Engineer: The target is small ribosomal subunit protein bS6 from a candidate division WOR-3 bacterium, and the binder is an 84-residue minibinder.

The target sequence is: MKKYELAVIIDGNLNEESVNKIRQELTENLTGYGATVTETKIERRAFAYPIRKQREGTYLFINFYAPPTTPENLRRDLLHREELLRIAIFRLPEKNAAQTNENEKTTSVPSV

The starting binder is: GEEEEEEEEEEEEEIRRNKEFLMYVLERKIEKVYGEPLSEAERERLEEFMEKNPWLREAMKSGGKVHLIDIEELLEEYEEFLSQ

The predicted pose of the binder on its target:
């Protein structure tokens, strides 16, 4: 399992009901790929430049844990959705207790 | 001619829209990873990094069909950039 965030801009002409439907559909798609959704957030934001003559849009962020095959499946499914103006999938860092201990151990040893 | 200029303008607008999108989402990611908001100076450094980093420049040109971005690798390059 790997940690990811899906970030999308939804067509600004869509109302709140349609935005929530998209959120539900994307969450169901992710769950179908074996993902565990941990957080979703919706933000309205003005664009610095118009997108398709729209000056505002809705950002949807979905954080999830999923198998490494999930980003490719998700990208493939989302490319056909015209209501999604921009799409990005981020693989997020995962903290590892071994990595943290190694850093502390290394820092303590050389200075003594 | 004129047709080539119009295509170049549309491409430049697309790149600017992608940059705005990527800048915002990366800023949020960095703030979430570090646990603190970016200062104005740090935001300016992030923008400079995005323009100089080959991966981010390519992502900006790809439009809304963005490739998978590994934040851990990107942050390593960002921190190295800041140390220079």
């Amino acid at each position: 399992m790997k940690k990811y965030e899906l970030a999308v801009i939804i067509d600004g002409n869509l109302n709140e009901e349609s935005v929530n439907k998209i959120r539900q559909e994307l969450t169901e798609n992710l769950t179908g790929y074996g993902a565990t959704v941990t957080e979703t957030k919706i933000e309205r934001r003005a664009f610095a430049y118009p997108i398709r003559k729209q000056r505002e849009g809705t950002y949807l962020f979905i954080n999830f844990y999923a198998p490494p095959t999930t980003p490719e499946n998700l990208r493939r499914d989302l490319l056909h959705r015209e209501e999604l103006l921009r799409i990005a999938i981020f693989r997020l860092p995962e903290k590892n207790a071994a990595q943290t201990n190694e850093n502390e151990k290394t820092t303590s040893v050389p200075s003594v | 001619g004129e047709e080539e200029e119009e295509e170049e303008e549309e491409e430049e607008e697309e790149i600017r829209r992608n940059k705005e999108f990527l800048m915002y989402v990366l800023e949020r990611k960095i703030e979430k990873v570090y646990g603190e908001p970016l200062s104005e100076a740090e935001r300016e450094r992030l923008e400079e990094f995005m323009e100089k980093n080959p991966w981010l420049r390519e992502a900006m040109k790809s439009g809304g069909k963005v490739h998978l971005i590994d934040i851990e690798e990107l942050l390593e390059e960002y921190e190295e950039f800041l140390s220079q």

Where do they meet?

Analyst: The site covers a face and an edge of the target's beta sheet, with neighbouring loops and a helix. The binder lays its first helix across the face and pairs a strand with the edge. All structures and shifts in binding described here are computed predictions, not measurements.

Engineer: The first trial is Glu14Met, in the binder's first helix. What happens?

Analyst: Predicted binding is about the same, so the starting design remains the current lead. Glutamate forms a salt bridge with target Arg86, whereas methionine rests against that residue and makes a backbone hydrogen bond to it. The new contacts may offset the lost charge pair.

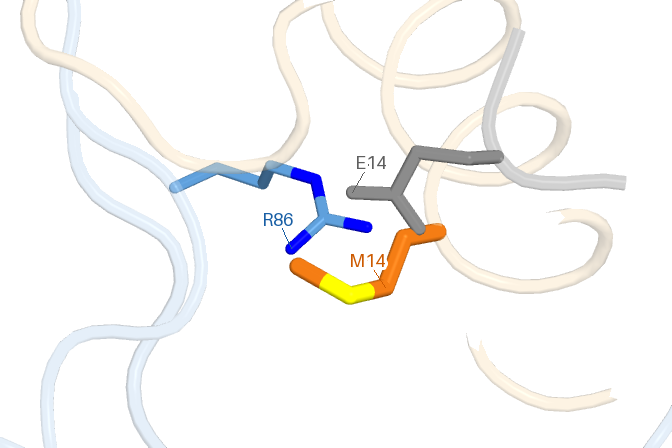
Glu14Met beside target Arg86, with the old side chain gray, the new one orange and target residues blue. Here and below, any dashes link polar atoms that lie close in one sampled model; the discussion ignores those that don't recur across predictions.

Engineer: What about Glu20Met and Phe21Arg in that helix, with Ile71Arg in the fourth?

Analyst: This variant is far less likely to bind, by the model. Phe21 normally sits among target Ala7, Ile9, Tyr59 and Ile87, Ile71 lies against target Phe90, and Glu20 hydrogen-bonds to the backbone of target Ala48. Burying arginines in such greasy places is probably costly, but the variant cannot be placed reliably, so its contacts are unknown.

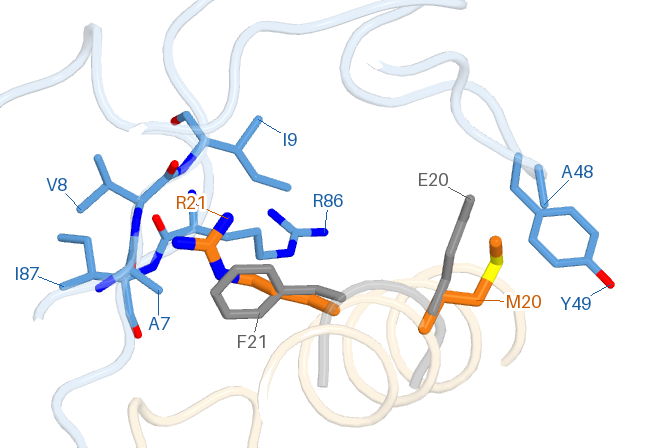
Phe21Arg and Glu20Met laid onto the earlier design's pose, near target Ala7, Ile9, Ala48, Tyr49 and Arg86.

Engineer: How do Arg16Asn and Lys29Ile, both in the first helix, fare?

Analyst: They are predicted to improve binding, and both enter the current lead. Asn16 keeps the contact with target Tyr49. Ile29 gives up a salt bridge to target Glu5 but still touches it, along with target Phe90 and Leu92. A nonpolar side chain may suit those last two, though neither change is tested alone.

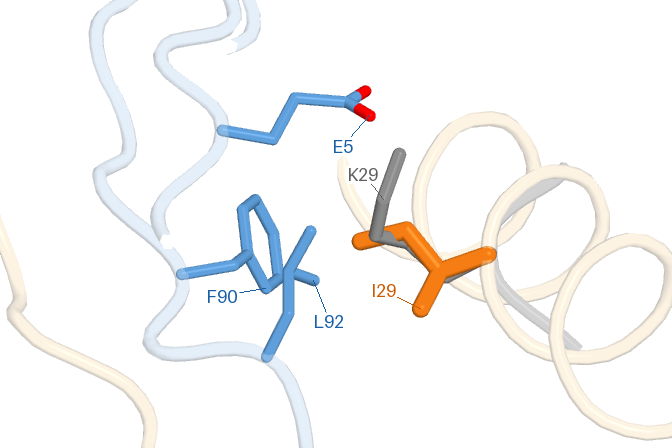
Lys29Ile with target Glu5, Phe90 and Leu92.

Engineer: Next come Val25Thr in the first helix, Gly63Pro in a loop and His67Phe in the strand.

Analyst: The design is predicted to bind more tightly and becomes the current lead. Phe67 keeps the backbone hydrogen bond to target Ile89, adds one to target Ile87 and leans on target Ala88. Thr25 retains target Phe90 but loses Ala7 and Phe61, while Pro63 has no lasting contact. Longer strand pairing or a stiffer loop could explain the gain.

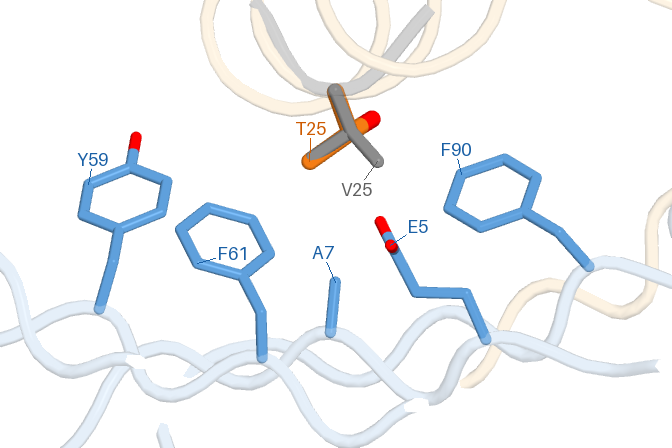
Val25Thr with target Ala7, Phe61 and Phe90.

Engineer: And Phe21Met on its own?

Analyst: It is predicted to bind much more weakly. Methionine reaches most of the same pocket but loses target Tyr59, and binder Arg17 slips off target Tyr49. Being hydrophobic is apparently insufficient here, and the broad, rigid ring probably fills the space better than a flexible chain.

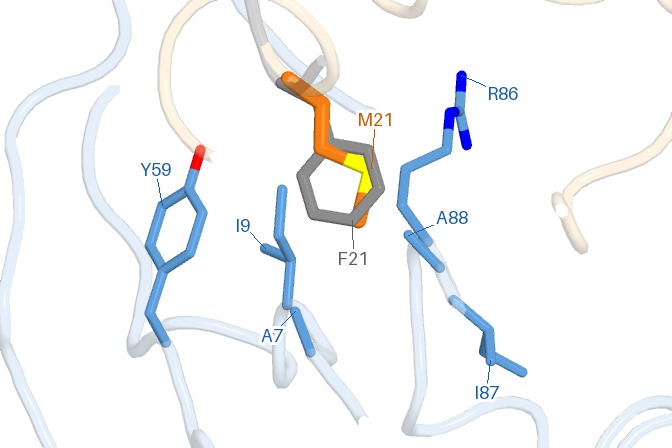
Phe21Met among target Ala7, Ile9, Tyr59 and Ile87.

Engineer: What follows from Leu26Lys in the first helix with Ile69Ala in the strand?

Analyst: The pair is predicted to impair binding severely. Both positions still touch target Phe90, and Ala69 keeps the backbone bonds to target Ile89 and Arg91, so the contacts alone don't explain it. Alanine may cover the ring poorly, or lysine may bring charge too near it.

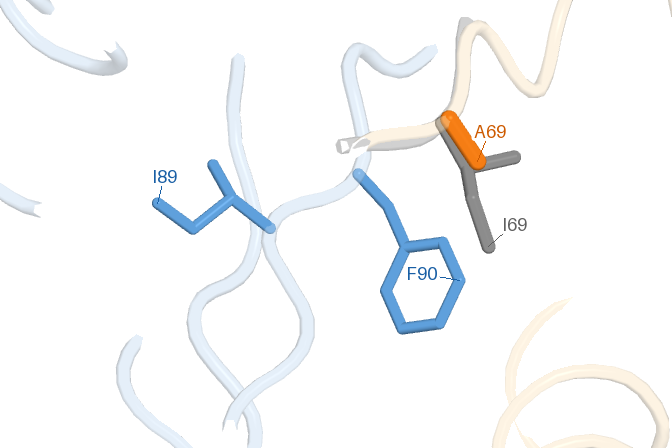
Ile69Ala beside target Ile89 and Phe90.

Engineer: Take Val33Ile in the first helix, with Leu68Ile and Ile69Val in the strand.

Analyst: This design is predicted to bind better and takes over as the current lead. Ile68 reaches target Pro71 and Arg75 as well as Ile89, which leucine already touched. Ile33 stays on target Pro93, and Val69 keeps its backbone bonds and its contact with target Phe90. Beta-branched residues favour strands, which may help at position 68, but the three changes share the result.

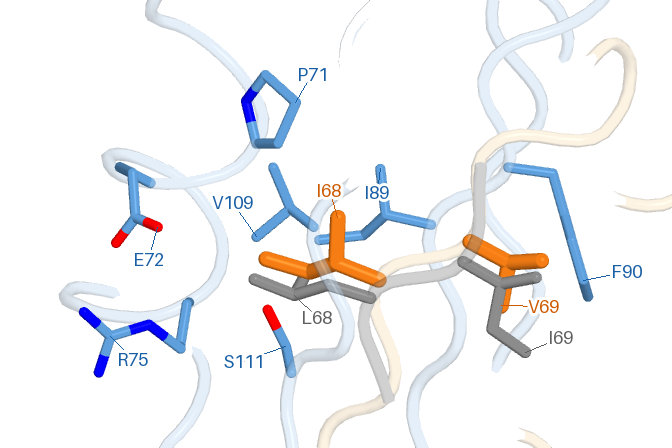
Ile69Val and Leu68Ile with target Pro71, Arg75, Ile89 and Phe90.

Engineer: What about Glu20Leu and Tyr24Phe in the first helix, plus Val66Ile in the strand?

Analyst: Together they are predicted to impair binding. Leu20 loses the hydrogen bonds to the backbone of target Ala48 and Tyr49, and Phe24 lacks the hydroxyl that bonded to target Glu43. Phe24 gains target Phe61 and Ile66 gains target Leu79, but this packing seems not to repay the polar losses.

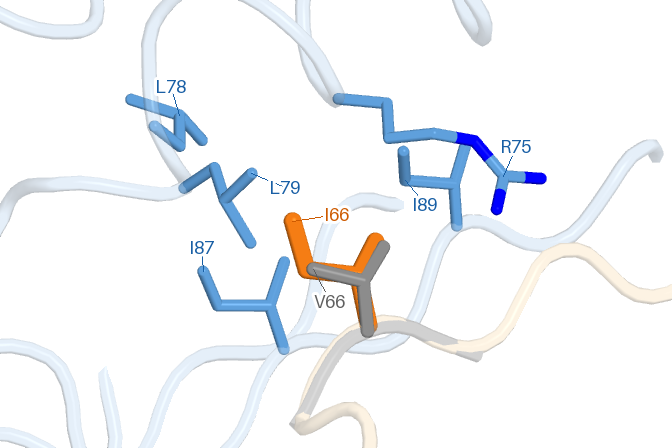
Val66Ile near target Arg75, Leu79 and Ile87.

Engineer: How does Lys65Leu do, in the loop before the strand?

Analyst: It is predicted to bind more weakly. In the current lead, Lys65 hydrogen-bonds to the backbone of target Leu79, Arg81 and Leu84 and lies against target Leu79 and Leu85. Leucine keeps only the backbone pairing with target Ile87. The lysine's amino group probably satisfies a cluster of carbonyl oxygens, which a hydrocarbon cannot do.

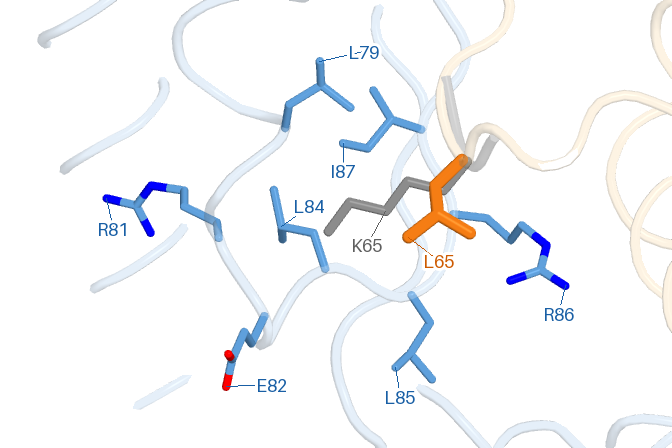
Lys65Leu with target Leu79, Arg81, Leu84 and Ile87.

Engineer: And Trp55Glu, in the third helix?

Analyst: Predicted binding is essentially unchanged, and the change is not kept. Neither residue has a persistent contact with the target, which probably explains why such different chemistry matters so little.

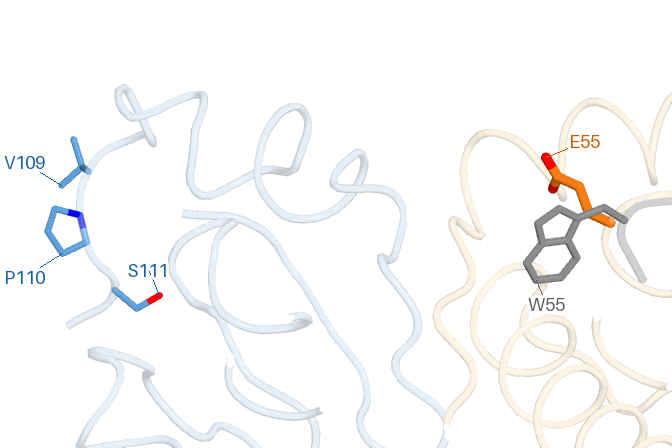
Trp55Glu with target Val109, Pro110 and Ser111.

Engineer: Next are Glu14Asp, Phe21Tyr and Lys32Gly, all in the first helix.

Analyst: The variant is less likely to bind, by the model. The shorter Asp14 loses the salt bridge to target Arg86, and Gly32 loses the one to target Glu5. Tyr21 keeps the pocket contacts and adds hydrogen bonds to the backbone of target Ala7 and Ala88. The lost bridges, a buried hydroxyl or glycine's loosening of the helix could each contribute.

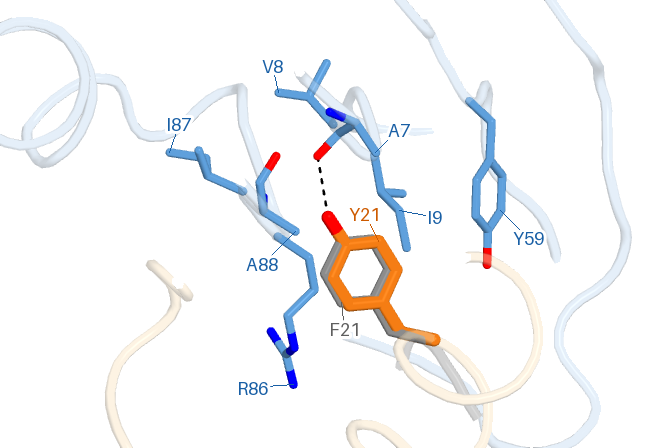
Phe21Tyr among target Ala7, Ile9, Tyr59 and Ala88.

Engineer: What do Glu20Arg, Phe67Val and, in the fourth helix, Glu73Asp do?

Analyst: That design is predicted to bind worse. Arg20 still touches target Tyr49 but loses glutamate's hydrogen bonds to that loop. Val67 preserves the strand contacts and Asp73 has no steady partner, while binder Lys65 loses its bonds to target Leu79 and Leu84. A poorer grip on these loops is a plausible cause.

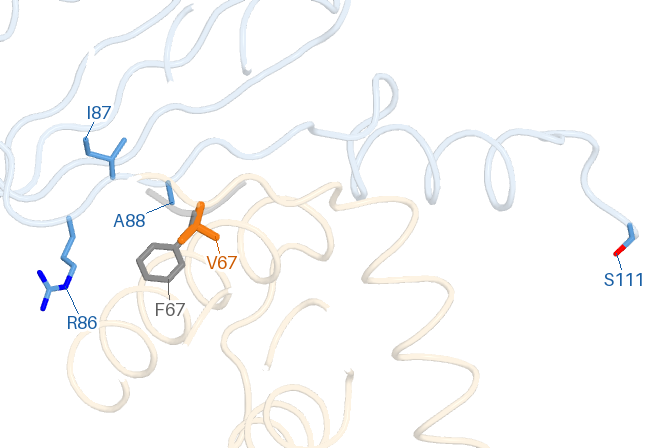
Phe67Val beside target Arg86, Ile87 and Ala88.

Engineer: Consider Asn18Tyr in the first helix, with Lys65His and Phe67Ser.

Analyst: The combination is predicted to bind far more weakly. Tyr18 trades a hydrogen bond to target Arg86 for simple packing. His65 loses the lysine's network and only grazes target Ile87, and Ser67 keeps just the backbone bond to target Ile89. This end of the strand pairing appears to come loose, though no single change can be blamed.

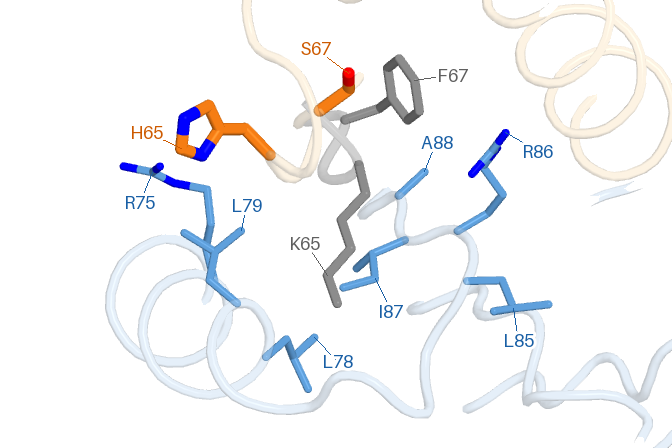
Lys65His and Phe67Ser near target Leu79, Leu85, Ile87 and Ala88.

Engineer: How about Glu20Val with Ile68Asp?

Analyst: By the model, this variant is much less likely to bind. Val20 loses its hold on the target loop from Phe47 to Tyr49, and binder Arg17 lets go of target Tyr49 and Pro50. Asp68 gains a salt bridge with target Arg75 but gives up packing against target Pro71 and Ile89. The new charge pair seems too little to cover both losses.

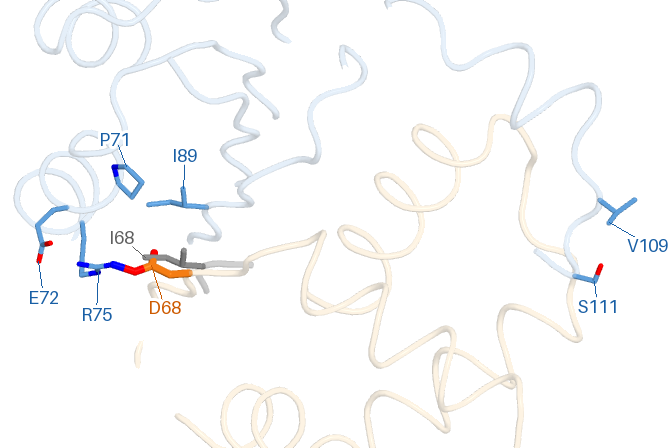
Ile68Asp with target Pro71, Arg75 and Ile89.

Engineer: What does Tyr24Trp do alone?

Analyst: It is predicted to impair binding. Tryptophan keeps target Arg45 and Tyr59 and adds Phe61, but merely touches target Glu43, to which tyrosine made a hydrogen bond. That suggests the hydroxyl is worth more than a larger ring, consistent with the trial containing Tyr24Phe.

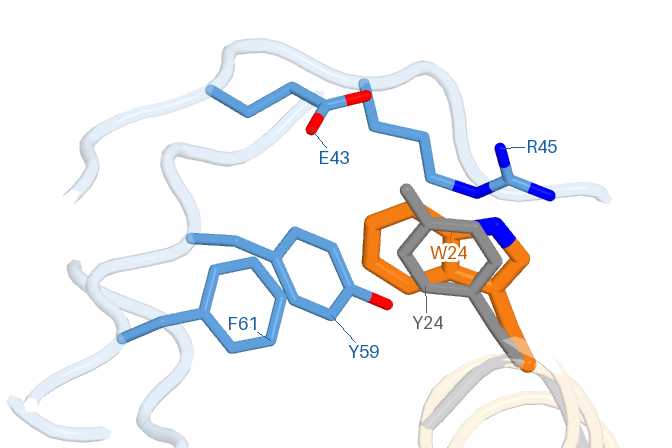
Tyr24Trp among target Glu43, Arg45, Tyr59 and Phe61.

Engineer: And Ile71Met alone?

Analyst: It is predicted to bind more tightly, and Met71 joins the current lead. Methionine keeps the backbone bond to target Arg91 and lies against target Phe90 and Leu92, dropping isoleucine's packing with target Arg91 and Pro93. The contacts don't explain the gain, although an unbranched chain may settle more comfortably here.

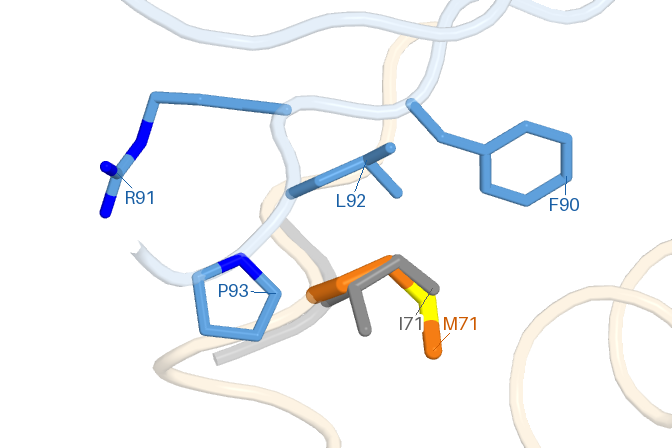
Ile71Met beside target Phe90, Arg91, Leu92 and Pro93.

Engineer: Next are Arg17Glu and Leu26Met in the first helix, with Ser62Gly in a loop.

Analyst: The result is predicted to bind worse. Glu17 gains a salt bridge with target Arg86 and a bond to the backbone of target Arg52, but abandons target Tyr49 and Pro50. Met26 stays on target Phe90, and position 62 has no stable contact either way. Arginine's reach along the loop may matter more than charge pairing, though the other changes could contribute.

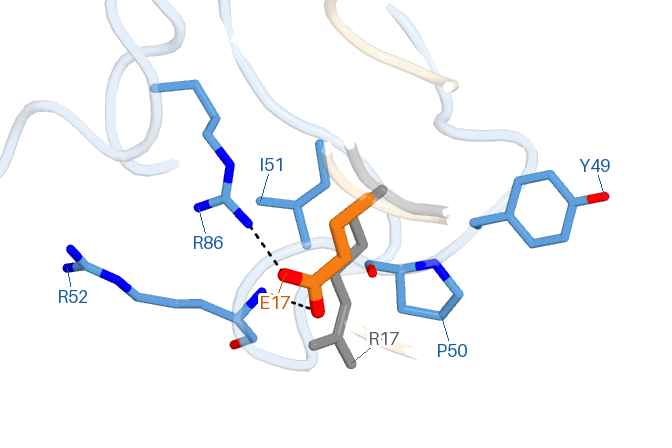
Arg17Glu with target Tyr49, Pro50, Ile51, Arg52 and Arg86.

Engineer: What about Ser62Gly with Lys65Gly and, in the fourth helix, Leu75Ile?

Analyst: These are predicted to impair binding. Gly65 loses the lysine's hydrogen bonds and only brushes target Leu79 and Ile87, while Ile75 loses a faint contact with target Pro93. The missing lysine is a likely cause, given Lys65Leu, and the glycines may also slacken the binder's loop.

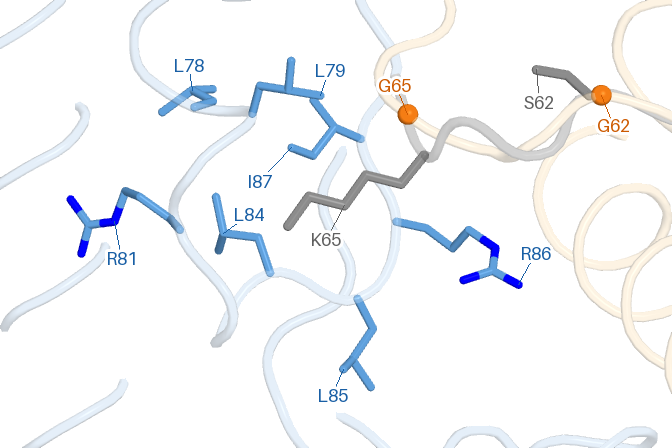
Lys65Gly and Ser62Gly with target Leu79, Arg81, Leu84 and Ile87.

Engineer: And Leu26Phe, Lys65Glu and Met71Val together?

Analyst: The variant is predicted to bind more weakly. Phe26 hardly reaches target Phe90, and Val71 makes contacts like the earlier isoleucine's. Glu65 loses the hydrogen bonds to the target loop, as expected of a carboxylate facing carbonyl oxygens. Any of the three could contribute.

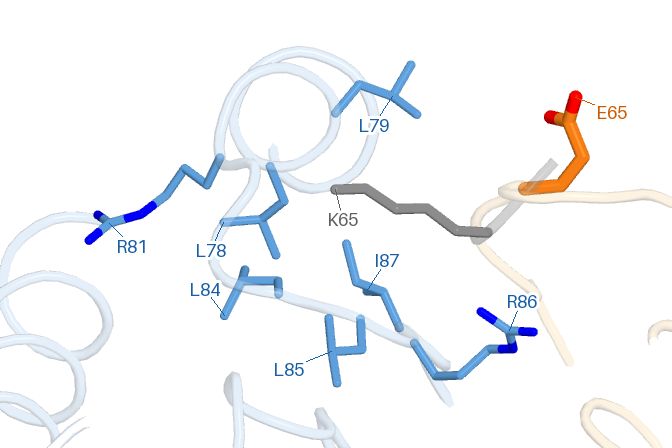
Lys65Glu near target Leu79, Arg81, Leu84 and Ile87.

Engineer: Which design comes out best overall?

Analyst: The current lead after Ile71Met, which is predicted to bind far better than the start. It also carries Arg16Asn, Val25Thr, Lys29Ile, Val33Ile, Gly63Pro, His67Phe, Leu68Ile and Ile69Val.

Its sequence is: GEEEEEEEEEEEEEINRNKEFLMYTLERIIEKIYGEPLSEAERERLEEFMEKNPWLREAMKSPGKVFIVDMEELLEEYEEFLSQ

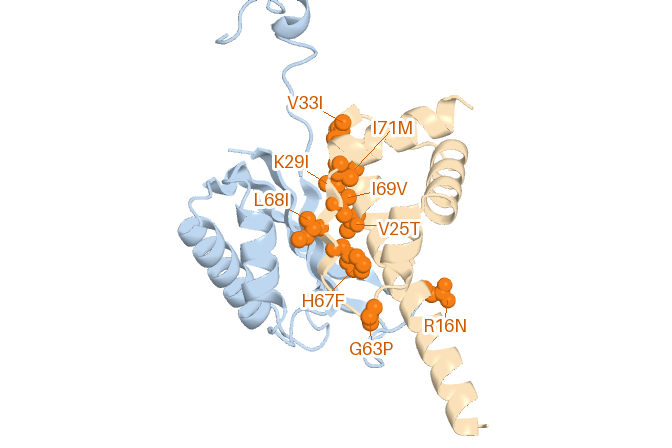
The whole final complex, with the target pale blue, the binder pale orange and side chains that differ from the start as orange spheres.

Engineer: So what does this target want from a binder?

Analyst: The predictions favour backbone pairing with target Ile87, Ile89 and Arg91, supported by nonpolar binder residues Phe67, Ile68, Val69 and Met71. Just before the strand, they favour Lys65, whose tip donates hydrogen bonds to the target's backbone. On the binder's first helix, they favour Phe21 in the hydrophobic pocket, Tyr24 with its hydroxyl on target Glu43, Arg17 and Glu20 holding the loop around target Tyr49, and nonpolar Leu26 and Ile29 by target Phe90.

Single changes argue against methionine at binder position 21, tryptophan at 24 and leucine at 65. Combined changes argue, less directly, against replacing Glu20, shrinking strand residues to alanine or serine, and putting charges on the nonpolar patches, even where a new salt bridge forms.